The binder, an antibody Fv, covered a patch of short strands and loops on a polymer-forming cytoskeletal protein from Alphaproteobacteria, along with a loop leading into a glycine-rich stretch. Nothing here was measured: both the structures and the effects of mutations were computed predictions.

Target sequence: MKAVHGNLDGPLALDEDIALYGRVSGGATVRSGKRFILHGTIAGDLRVEKDARAVVRGTVAGRIYNDGGRVELFGMADAIASSSRDGVTIIDPAAHVLGGGKPRSAAPRRSGTRHLPL

Starting design: VH: EVKLLESGPGLVQPSQTLSLTCTVSGFSLSSSDVSWVRQPPGKGLEWIAAIYYNGKKDYNSALKSRLSINRDTSKSQVFLKMNSLQTEDTAIYFCTRLKFKELELYWGPGTMVTVSS VL: DIQMTQSPPSLSASLGDKVTITCQASQDINGLLAWYQQKPGKAPRQLIRYADTLLLGTPSRFSGSGSGRDFSFSISNVASEDIASYYCLQLNPPQTFGAGTKLEIK

Predicted structure:
């Protein structure tokens, strides 16, 4: 798994397995079949595609959209929404969902998501 | 447009209970965090209490035994009570909303509370 | 609660000086730090989010830096309109302020 440090301008399409320690502005998308570990910060939304996996130990300063992947939240996010019954979302008891009241089942679908190579 | 407006009694006596109301518009209390912050004259900003989107509450540990925060989401109102007022509780009381995606607080104009005999 | 140790409590500067204010957190705050300016008799105004990112309308002579627990705020070319108190705020729940720094102009 590649460790990525420093600050990056997004939106970022994650086409490989990444552990992020820095900050990404403009949000990120974990592509299908990829694994993502967030120790740092996403300044924006995080999308998790079908069969993708995300472990959020840091902060998503926005919404997490689970579009059929696996999301484990240990840190902090504004909100979490799932658009697929096939997805698995696990929120640790110590995690904080800060500004979002309730999950939205009508979260934007993957179509229209920008993809940027790393 | 996000707005917060504090209202309160202005002048209160020591040992009485302070009751403050924050009326909000432009966002839902069921999806946002609201906090109370105070500032004694000539002194710094002090966070005192919060009520989170899910109804969970937090208090400044030094003040916790005297504080109660509540809300009525249908009326868009957040309430703060502080018991056993002392002259040191004289301050401007602000209500704030965290706009988390922008890491930005929205501030009301504040309401002055004077605790004096 | 996360403690924020802000230094110094006051500064006296001449016009055109560079001044620096520091905040140290009791634990890693993941860069969730804001800087506020409060002019006498006014509500606080936020200048910086994410420790280093200027809000729209913040003059470029203001800057922020830092990560982990250690953060700095600087004003280059201090002007008379910069007479204010300055506060750091960490934004992990529950929120906590630094004690503030009063800036005066000689």
């Amino acid at each position: 798994m590649k460790a990525v440090h420093g600050n990056l301008d997004g939106p970022l399409a994650l086409d490989e397995d990444i552990a992020l320690y820095g900050r990404v502005s403009g949000g990120a998308t974990v592509r299908s079949g990829k694994r993502f570990i967030l120790h740092g910060t996403i300044a924006g939304d995080l999308r998790v595609e079908k069969d993708a996996r995300a472990v959020v130990r840091g902060t998503v300063a926005g919404r997490i959209y689970n579009d059929g992947g696996r999301v484990e939240l240990f840190g902090m996010a504004d909100a979490i929404a799932s658009s697929s019954r096939d997805g698995v979302t696990i929120i640790d008891p110590a995690a904080h969902v800060l500004g979002g009241g309730k999950p939205r089942s009508a979260a934007p679908r993957r179509s229209g998501t920008r993809h940027l190579p790393l | 447009e996000v707005k917060l407006l504090e209202s309160g009694p202005g002048l209160v006596q020591p040992s009485q209970t302070l009751s403050l109301t924050c009326t909000v518009s432009g966002f839902s209390l069921s999806s946002s965090d609201v906090s109370w912050v105070r500032q004694p004259p000539g002194k710094g900003l002090e966070w005192i209490a919060a009520i989170y989107y899910n109804g969970k509450k937090d208090y400044n540990s030094a003040l916790k035994s005297r504080l109660s925060i509540n809300r009525d989401t249908s009326k868009s109102q957040v309430f703060l009570k502080m018991n056993s007022l002392q002259t040191e509780d004289t301050a401007i009381y602000f209500c704030t909303r965290l706009k988390f995606k922008e890491l930005e607080l929205y501030w009301g104009p504040g309401t002055m509370v004077t605790v004096s005999s | 609660d996360i403690q924020m140790t802000q230094s110094p409590p006051s500064l006296s500067a001449s016009l055109g000086d560079k001044v620096t204010i520091t905040c140290q957190a009791s634990q890693d705050i993941n860069g969730l730090l804001a800087w506020y300016q409060q002019k006498p008799g006014k509500a606080p105004r936020q200048l910086i989010r994410y420790a280093d990112t200027l809000l729209l309308g913040t003059p470029s002579r203001f800057s922020g830096s830092g990560s982990g627990r250690d953060f700095s705020f600087s004003i280059s070319n201090v002007a008379s309109e910069d007479i204010a108190s300055y506060y750091c705020l960490q934004l992990n729940p529950p929120q906590t302020f630094g004690a503030g720094t009063k800036l005066e102009i000689k």

H: and L: mark the binder's heavy and light chains, and unprefixed residues belong to the target. Numbering is sequential along each chain and follows no antibody scheme.

At the start, CDR-H1 and CDR-H2 met the loop around L98, CDR-H3 lay over A61 and M76 and reached D45, and the light chain spanned from R23 to H96.

## Trial 1

H:K101→Y with L:L32→S was predicted to be far worse than the starting design, which remained the working design. In CDR-H3, H:K101 had formed a salt bridge with D45, while L:L32 in CDR-L1 had rested against T59. The variant could not be placed reliably on the target. Losing either the positive charge or the leucine's packing could have been responsible.

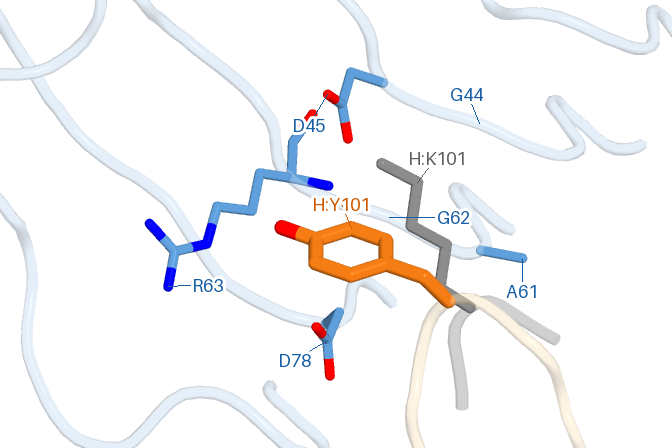
H:K101→Y overlaid on the earlier pose, with the old side chain gray, the new one orange and target residues including D45, G62 and D78 blue. These views use one predicted model apiece and draw its polar contacts as dashes; only those that persist from model to model count as bonds in the text.

## Trial 2

With H:D33→A and H:F100→L, predicted binding was enhanced, and both were kept. In CDR-H1, H:33 exchanged packing against L98 for a backbone-to-backbone hydrogen bond with it. In CDR-H3, leucine retained the phenylalanine's contacts with A61, M76, D78 and L98, and traded T59 for A77. The H:K101 salt bridge and the L:P93 contact with L98 disappeared. Smaller, uncharged side chains may have accommodated L98 better, though neither mutation was tested alone.

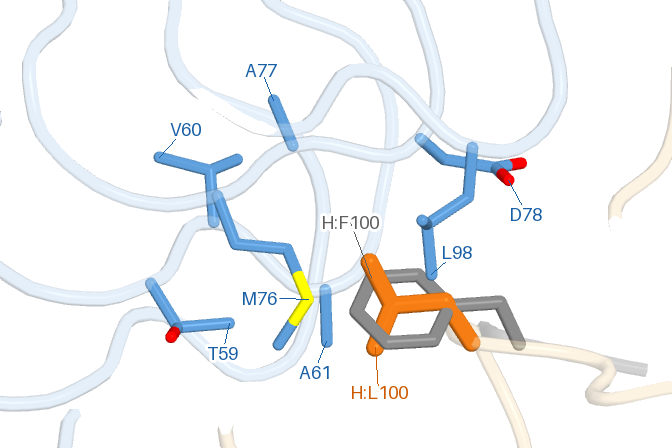
H:F100→L among T59, A61, M76, A77, D78 and L98.

## Trial 3

H:S32→V with L:L32→S was computed to be strongly unfavorable and was dropped. H:S32 in CDR-H1 had only grazed L98 and G99, L:L32 had contacted T59, and the variant had no dependable pose. A second setback involving L:L32→S suggested that the leucine mattered, without proving it.

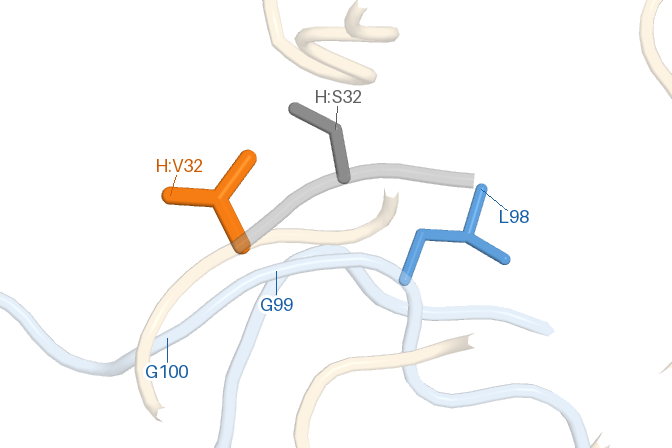
H:S32→V beside L98, G99 and G100.

## Trial 4

In terms of predicted binding, H:Y53→W with L:T53→E was neither a gain nor a loss, so the working design stood. The CDR-H2 tryptophan still lay against V97, L98 and G100, losing G99 but hydrogen-bonding to the V97 backbone. The CDR-L2 glutamate, like the threonine, only brushed R23, so a nearby opposite charge did not guarantee a salt bridge. L:Y50 gained contact with A61.

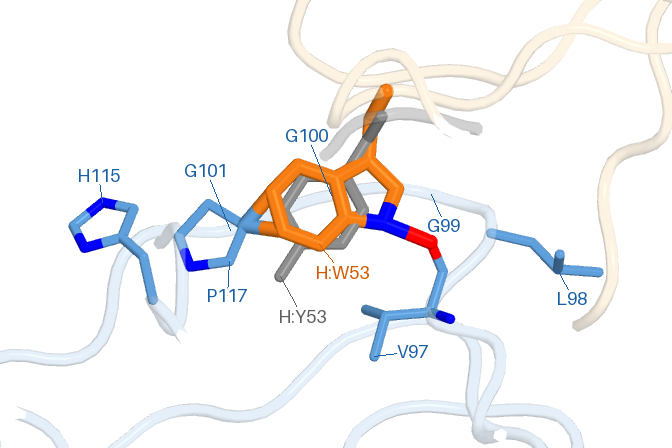
H:Y53→W alongside V97, L98, G99 and G100.

## Trial 5

H:D58→Y with H:L100→V sent predicted binding sharply downward, and neither was retained. H:D58 in CDR-H2 had hydrogen-bonded to H96, and H:L100 had sat among A61, M76, A77, D78 and L98. No reliable complex emerged. The shorter, beta-branched valine may have filled that site poorly, but this trial could not separate the two mutations.

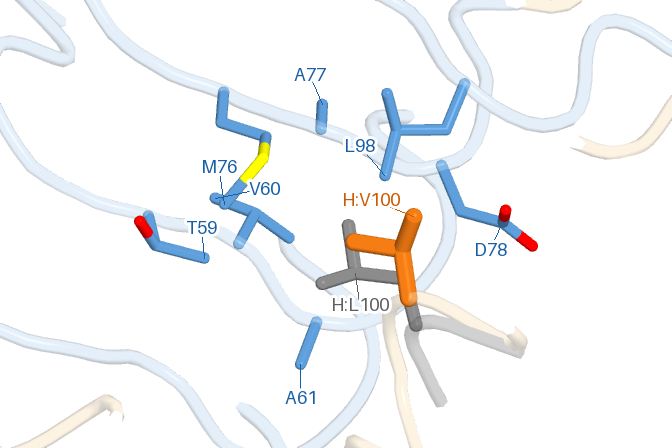
H:L100→V overlaid on the earlier pose, near A61, M76, D78 and L98.

## Trial 6

The verdict on L:G31→Y was a predicted improvement, and it joined the working design. This CDR-L1 glycine had made no consistent contact. Tyrosine reached N7, G22 and R23 and hydrogen-bonded to N7, so the gain plausibly came from covering unused surface. Elsewhere, H:A33 gained packing against L98 and H:K56 bonded to the backbones of P93 and A95, while L:Y50 stopped packing against R23.

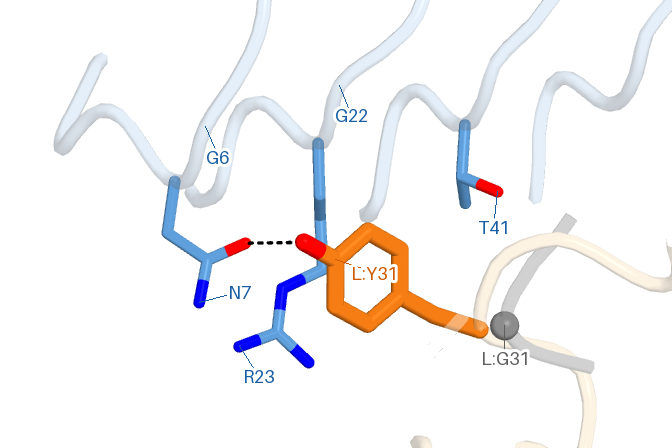
L:G31→Y next to N7, G22 and R23.

## Trial 7

H:Y52→S with H:L100→H was modelled as far worse than the working design and was discarded. H:Y52 in CDR-H2 had leaned on H96 and L98, and H:L100 had occupied the largely nonpolar site by M76. The variant's placement was uncertain. Removing an aromatic ring, introducing a polar one, or both may have disrupted the packing around L98.

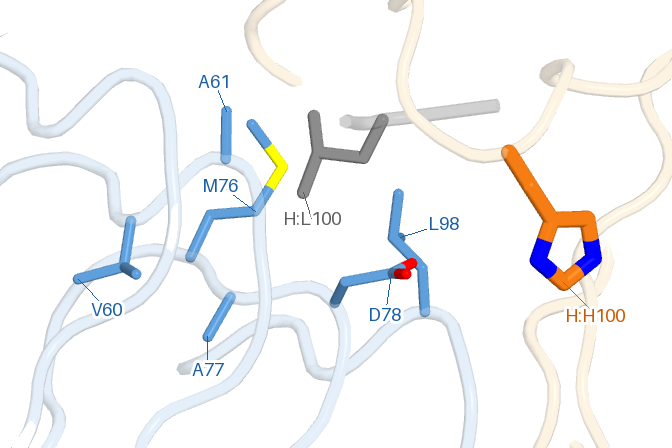
H:L100→H overlaid on the earlier pose, near A61, M76, D78 and L98.

## Trial 8

In the presence of L:D52→L, modelled binding appeared stronger, and the mutation was carried forward. This CDR-L2 position gave up a salt bridge with R23 to pack against both N7 and R23. L:T53 gained a hydrogen bond to R23, and H:L100 and H:K101 gained backbone hydrogen bonds to D78, although L:Y31 lost N7 and H:A33 lost its L98 packing. Exposed salt bridges compete with water, so the new packing and hydrogen bonds may have been worth more than the charge pair.

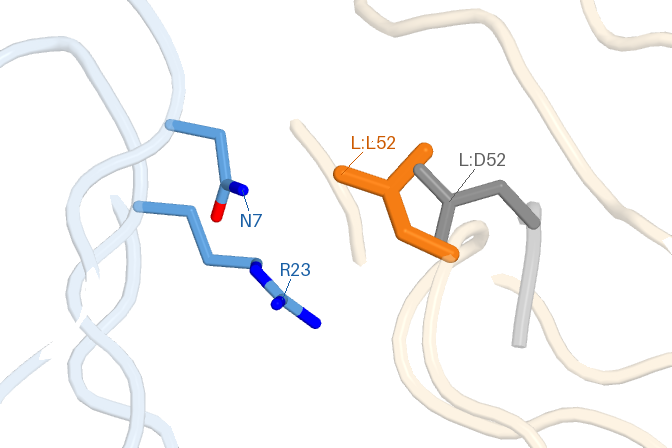
L:D52→L beside N7 and R23.

## Trial 9

L:T53→A was predicted to be highly unfavorable, so threonine stayed. Alanine could not make the hydrogen bond to R23 and scarcely reached it. L:L52 also lost its packing against R23, which L:Y50 took up. This single mutation suggested that the threonine hydroxyl helped hold the arginine against the leucine.

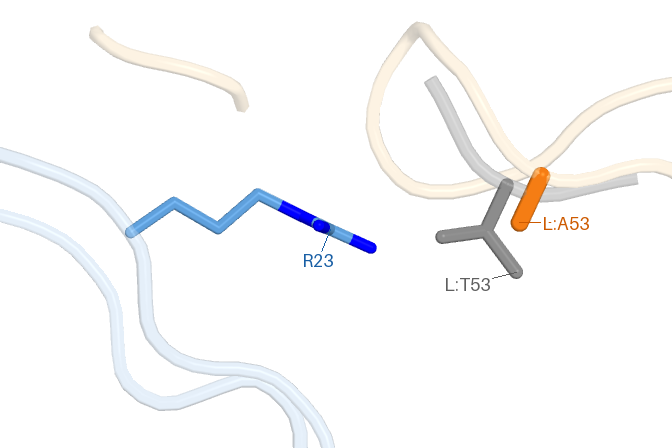
L:T53→A beside R23.

## Trial 10

For computed binding, L:L32→F with L:L52→A was a large step backward and was not kept. Phenylalanine added T41 and M76 to the T59 contact, while alanine lost N7 and R23. L:N30 lost its hydrogen bonds to the Y21 and T41 backbones, and L:Y31 left G22 but regained its bond to N7. The larger ring may have displaced CDR-L1, or the missing L:52 packing may have outweighed the new contacts.

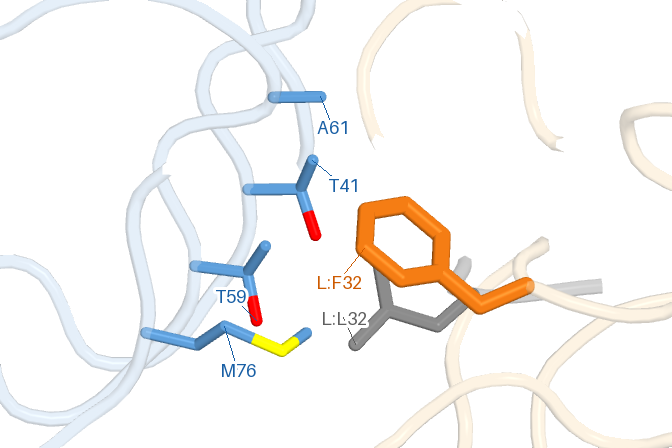
L:L32→F among T41, T59, A61 and M76.

## Trial 11

H:D58→Y with L:P93→T moved predicted binding upward, and both entered the working design. H:D58 by then only skimmed H96, whereas tyrosine packed against it. In CDR-L3, threonine kept the proline's H96 contact but lost M76. New hydrogen bonds joined H:Y52 to H96 and the H:S31 backbone to that of G100, and H:A33 packed against L98 again. Better enclosure of H96 was a plausible cause. The result also pointed to valine as the likelier problem in trial 5, although the background differed.

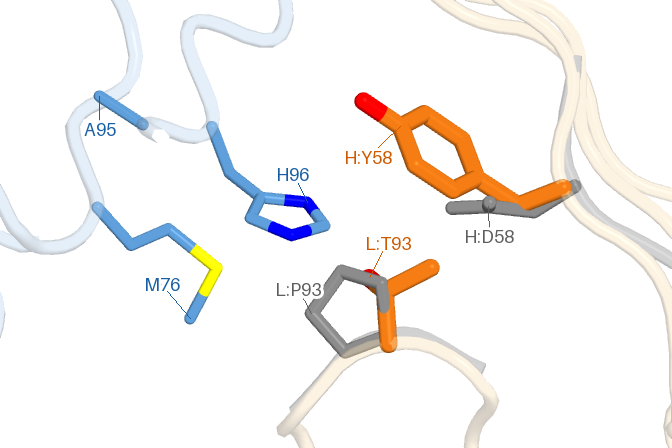
L:P93→T and H:D58→Y around M76, A95 and H96.

## Trial 12

L:Y31→F with L:L52→T gave a binder predicted to be severely impaired, and it was set aside. Phenylalanine kept G22 and R23 and added N7, but threonine left N7 and hardly met R23. L:Y50 gained packing against R23 and A43, while the heavy chain lost its backbone hydrogen bonds to G100 and D78. Losing the leucine may have shifted the whole Fv, though a role for the missing tyrosine hydroxyl could not be excluded.

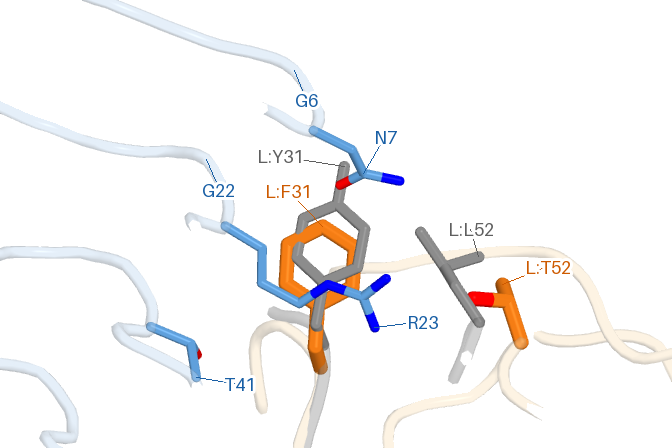
L:Y31→F and L:L52→T near N7, G22 and R23.

## Trial 13

L:Y31→S with L:L52→D was computed to be worse than the working design, which stayed unchanged. Serine lost the ring's packing against G22 and R23, only grazing R23 and T41. Aspartate replaced the leucine's packing with the original R23 salt bridge. L:Y50 and the heavy chain changed contacts as in trial 12. The decline was consistent with trials 6 and 8, which had favored larger packing side chains here.

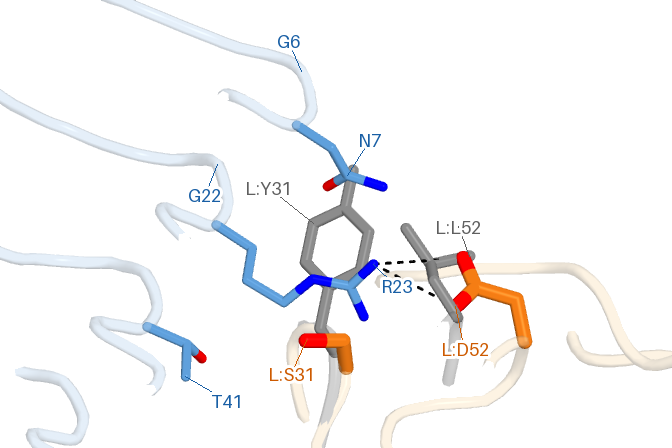
L:Y31→S and L:L52→D near N7, G22, R23 and T41.

## Trial 14

With H:S31→N and H:K101→L, expected binding was greatly diminished, and both were rejected. H:S31 in CDR-H1 had bonded to G100 through its backbone. H:K101, its salt bridge restored by this stage, had lain against D45 and G62 and made a backbone hydrogen bond to D78. The variant had no trustworthy pose. Leucine's inability to pair with D45 was one likely cause, but the asparagine could have contributed.

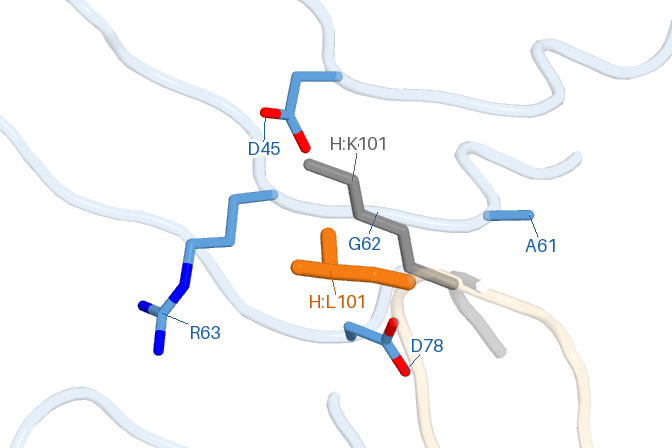
H:K101→L overlaid on the earlier pose, near D45, G62 and D78.

## Trial 15

H:K101→W with L:L91→I was modelled as very unfavorable and was not adopted. Tryptophan removed the charge facing D45, while L:L91 in CDR-L3 had only marginally contacted M76. This variant could not be positioned reliably either. All three replacements of H:K101 had fared badly, suggesting a need for its charge, though each came with another mutation.

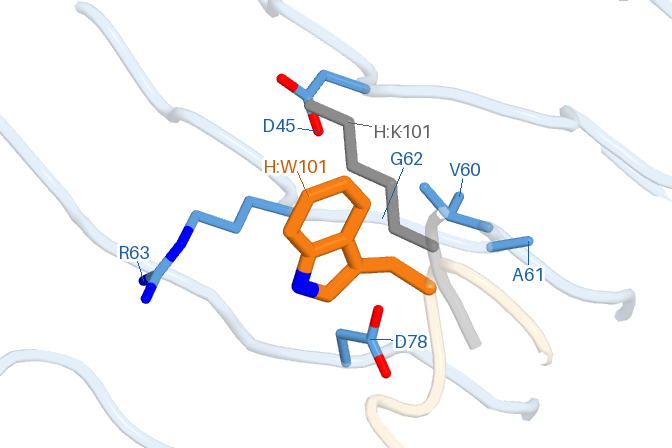
H:K101→W overlaid on the earlier pose, near D45, G62, R63 and D78.

## The final design

The best design came from trial 11 and was predicted to be far better than the start. It carried H:D33→A, H:D58→Y, H:F100→L, L:G31→Y, L:D52→L and L:P93→T.

Final design: VH: EVKLLESGPGLVQPSQTLSLTCTVSGFSLSSSAVSWVRQPPGKGLEWIAAIYYNGKKYYNSALKSRLSINRDTSKSQVFLKMNSLQTEDTAIYFCTRLKLKELELYWGPGTMVTVSS VL: DIQMTQSPPSLSASLGDKVTITCQASQDINYLLAWYQQKPGKAPRQLIRYALTLLLGTPSRFSGSGSGRDFSFSISNVASEDIASYYCLQLNTPQTFGAGTKLEIK

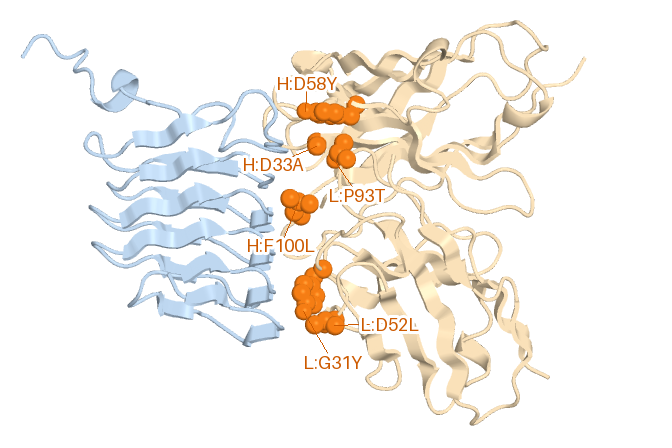
The final complex, with the target pale blue, the binder pale orange and side chains that differ from the start as orange spheres.

Around N7, G22 and R23, the predictions favored tyrosine at L:31, leucine at L:52 and a hydrogen-bonding threonine at L:53, each supported by a single mutation. Nearby, L:N30 bonded to Y21 and T41, and L:L32 covered T59.

Elsewhere the evidence came from paired mutations. The predictions favored leucine at H:100 between A61, M76 and L98, and a positively charged lysine at H:101 facing D45. Along the loop from H96 to G100, they favored aromatic rings at H:52, H:53 and H:58, with a small alanine at H:33 and threonine at L:93.

The changes to avoid, on these predictions, were uncharged residues at H:101, valine or histidine at H:100, serine or phenylalanine at L:32, alanine at L:53, and small or polar replacements for L:L52, even one that offered R23 a salt bridge.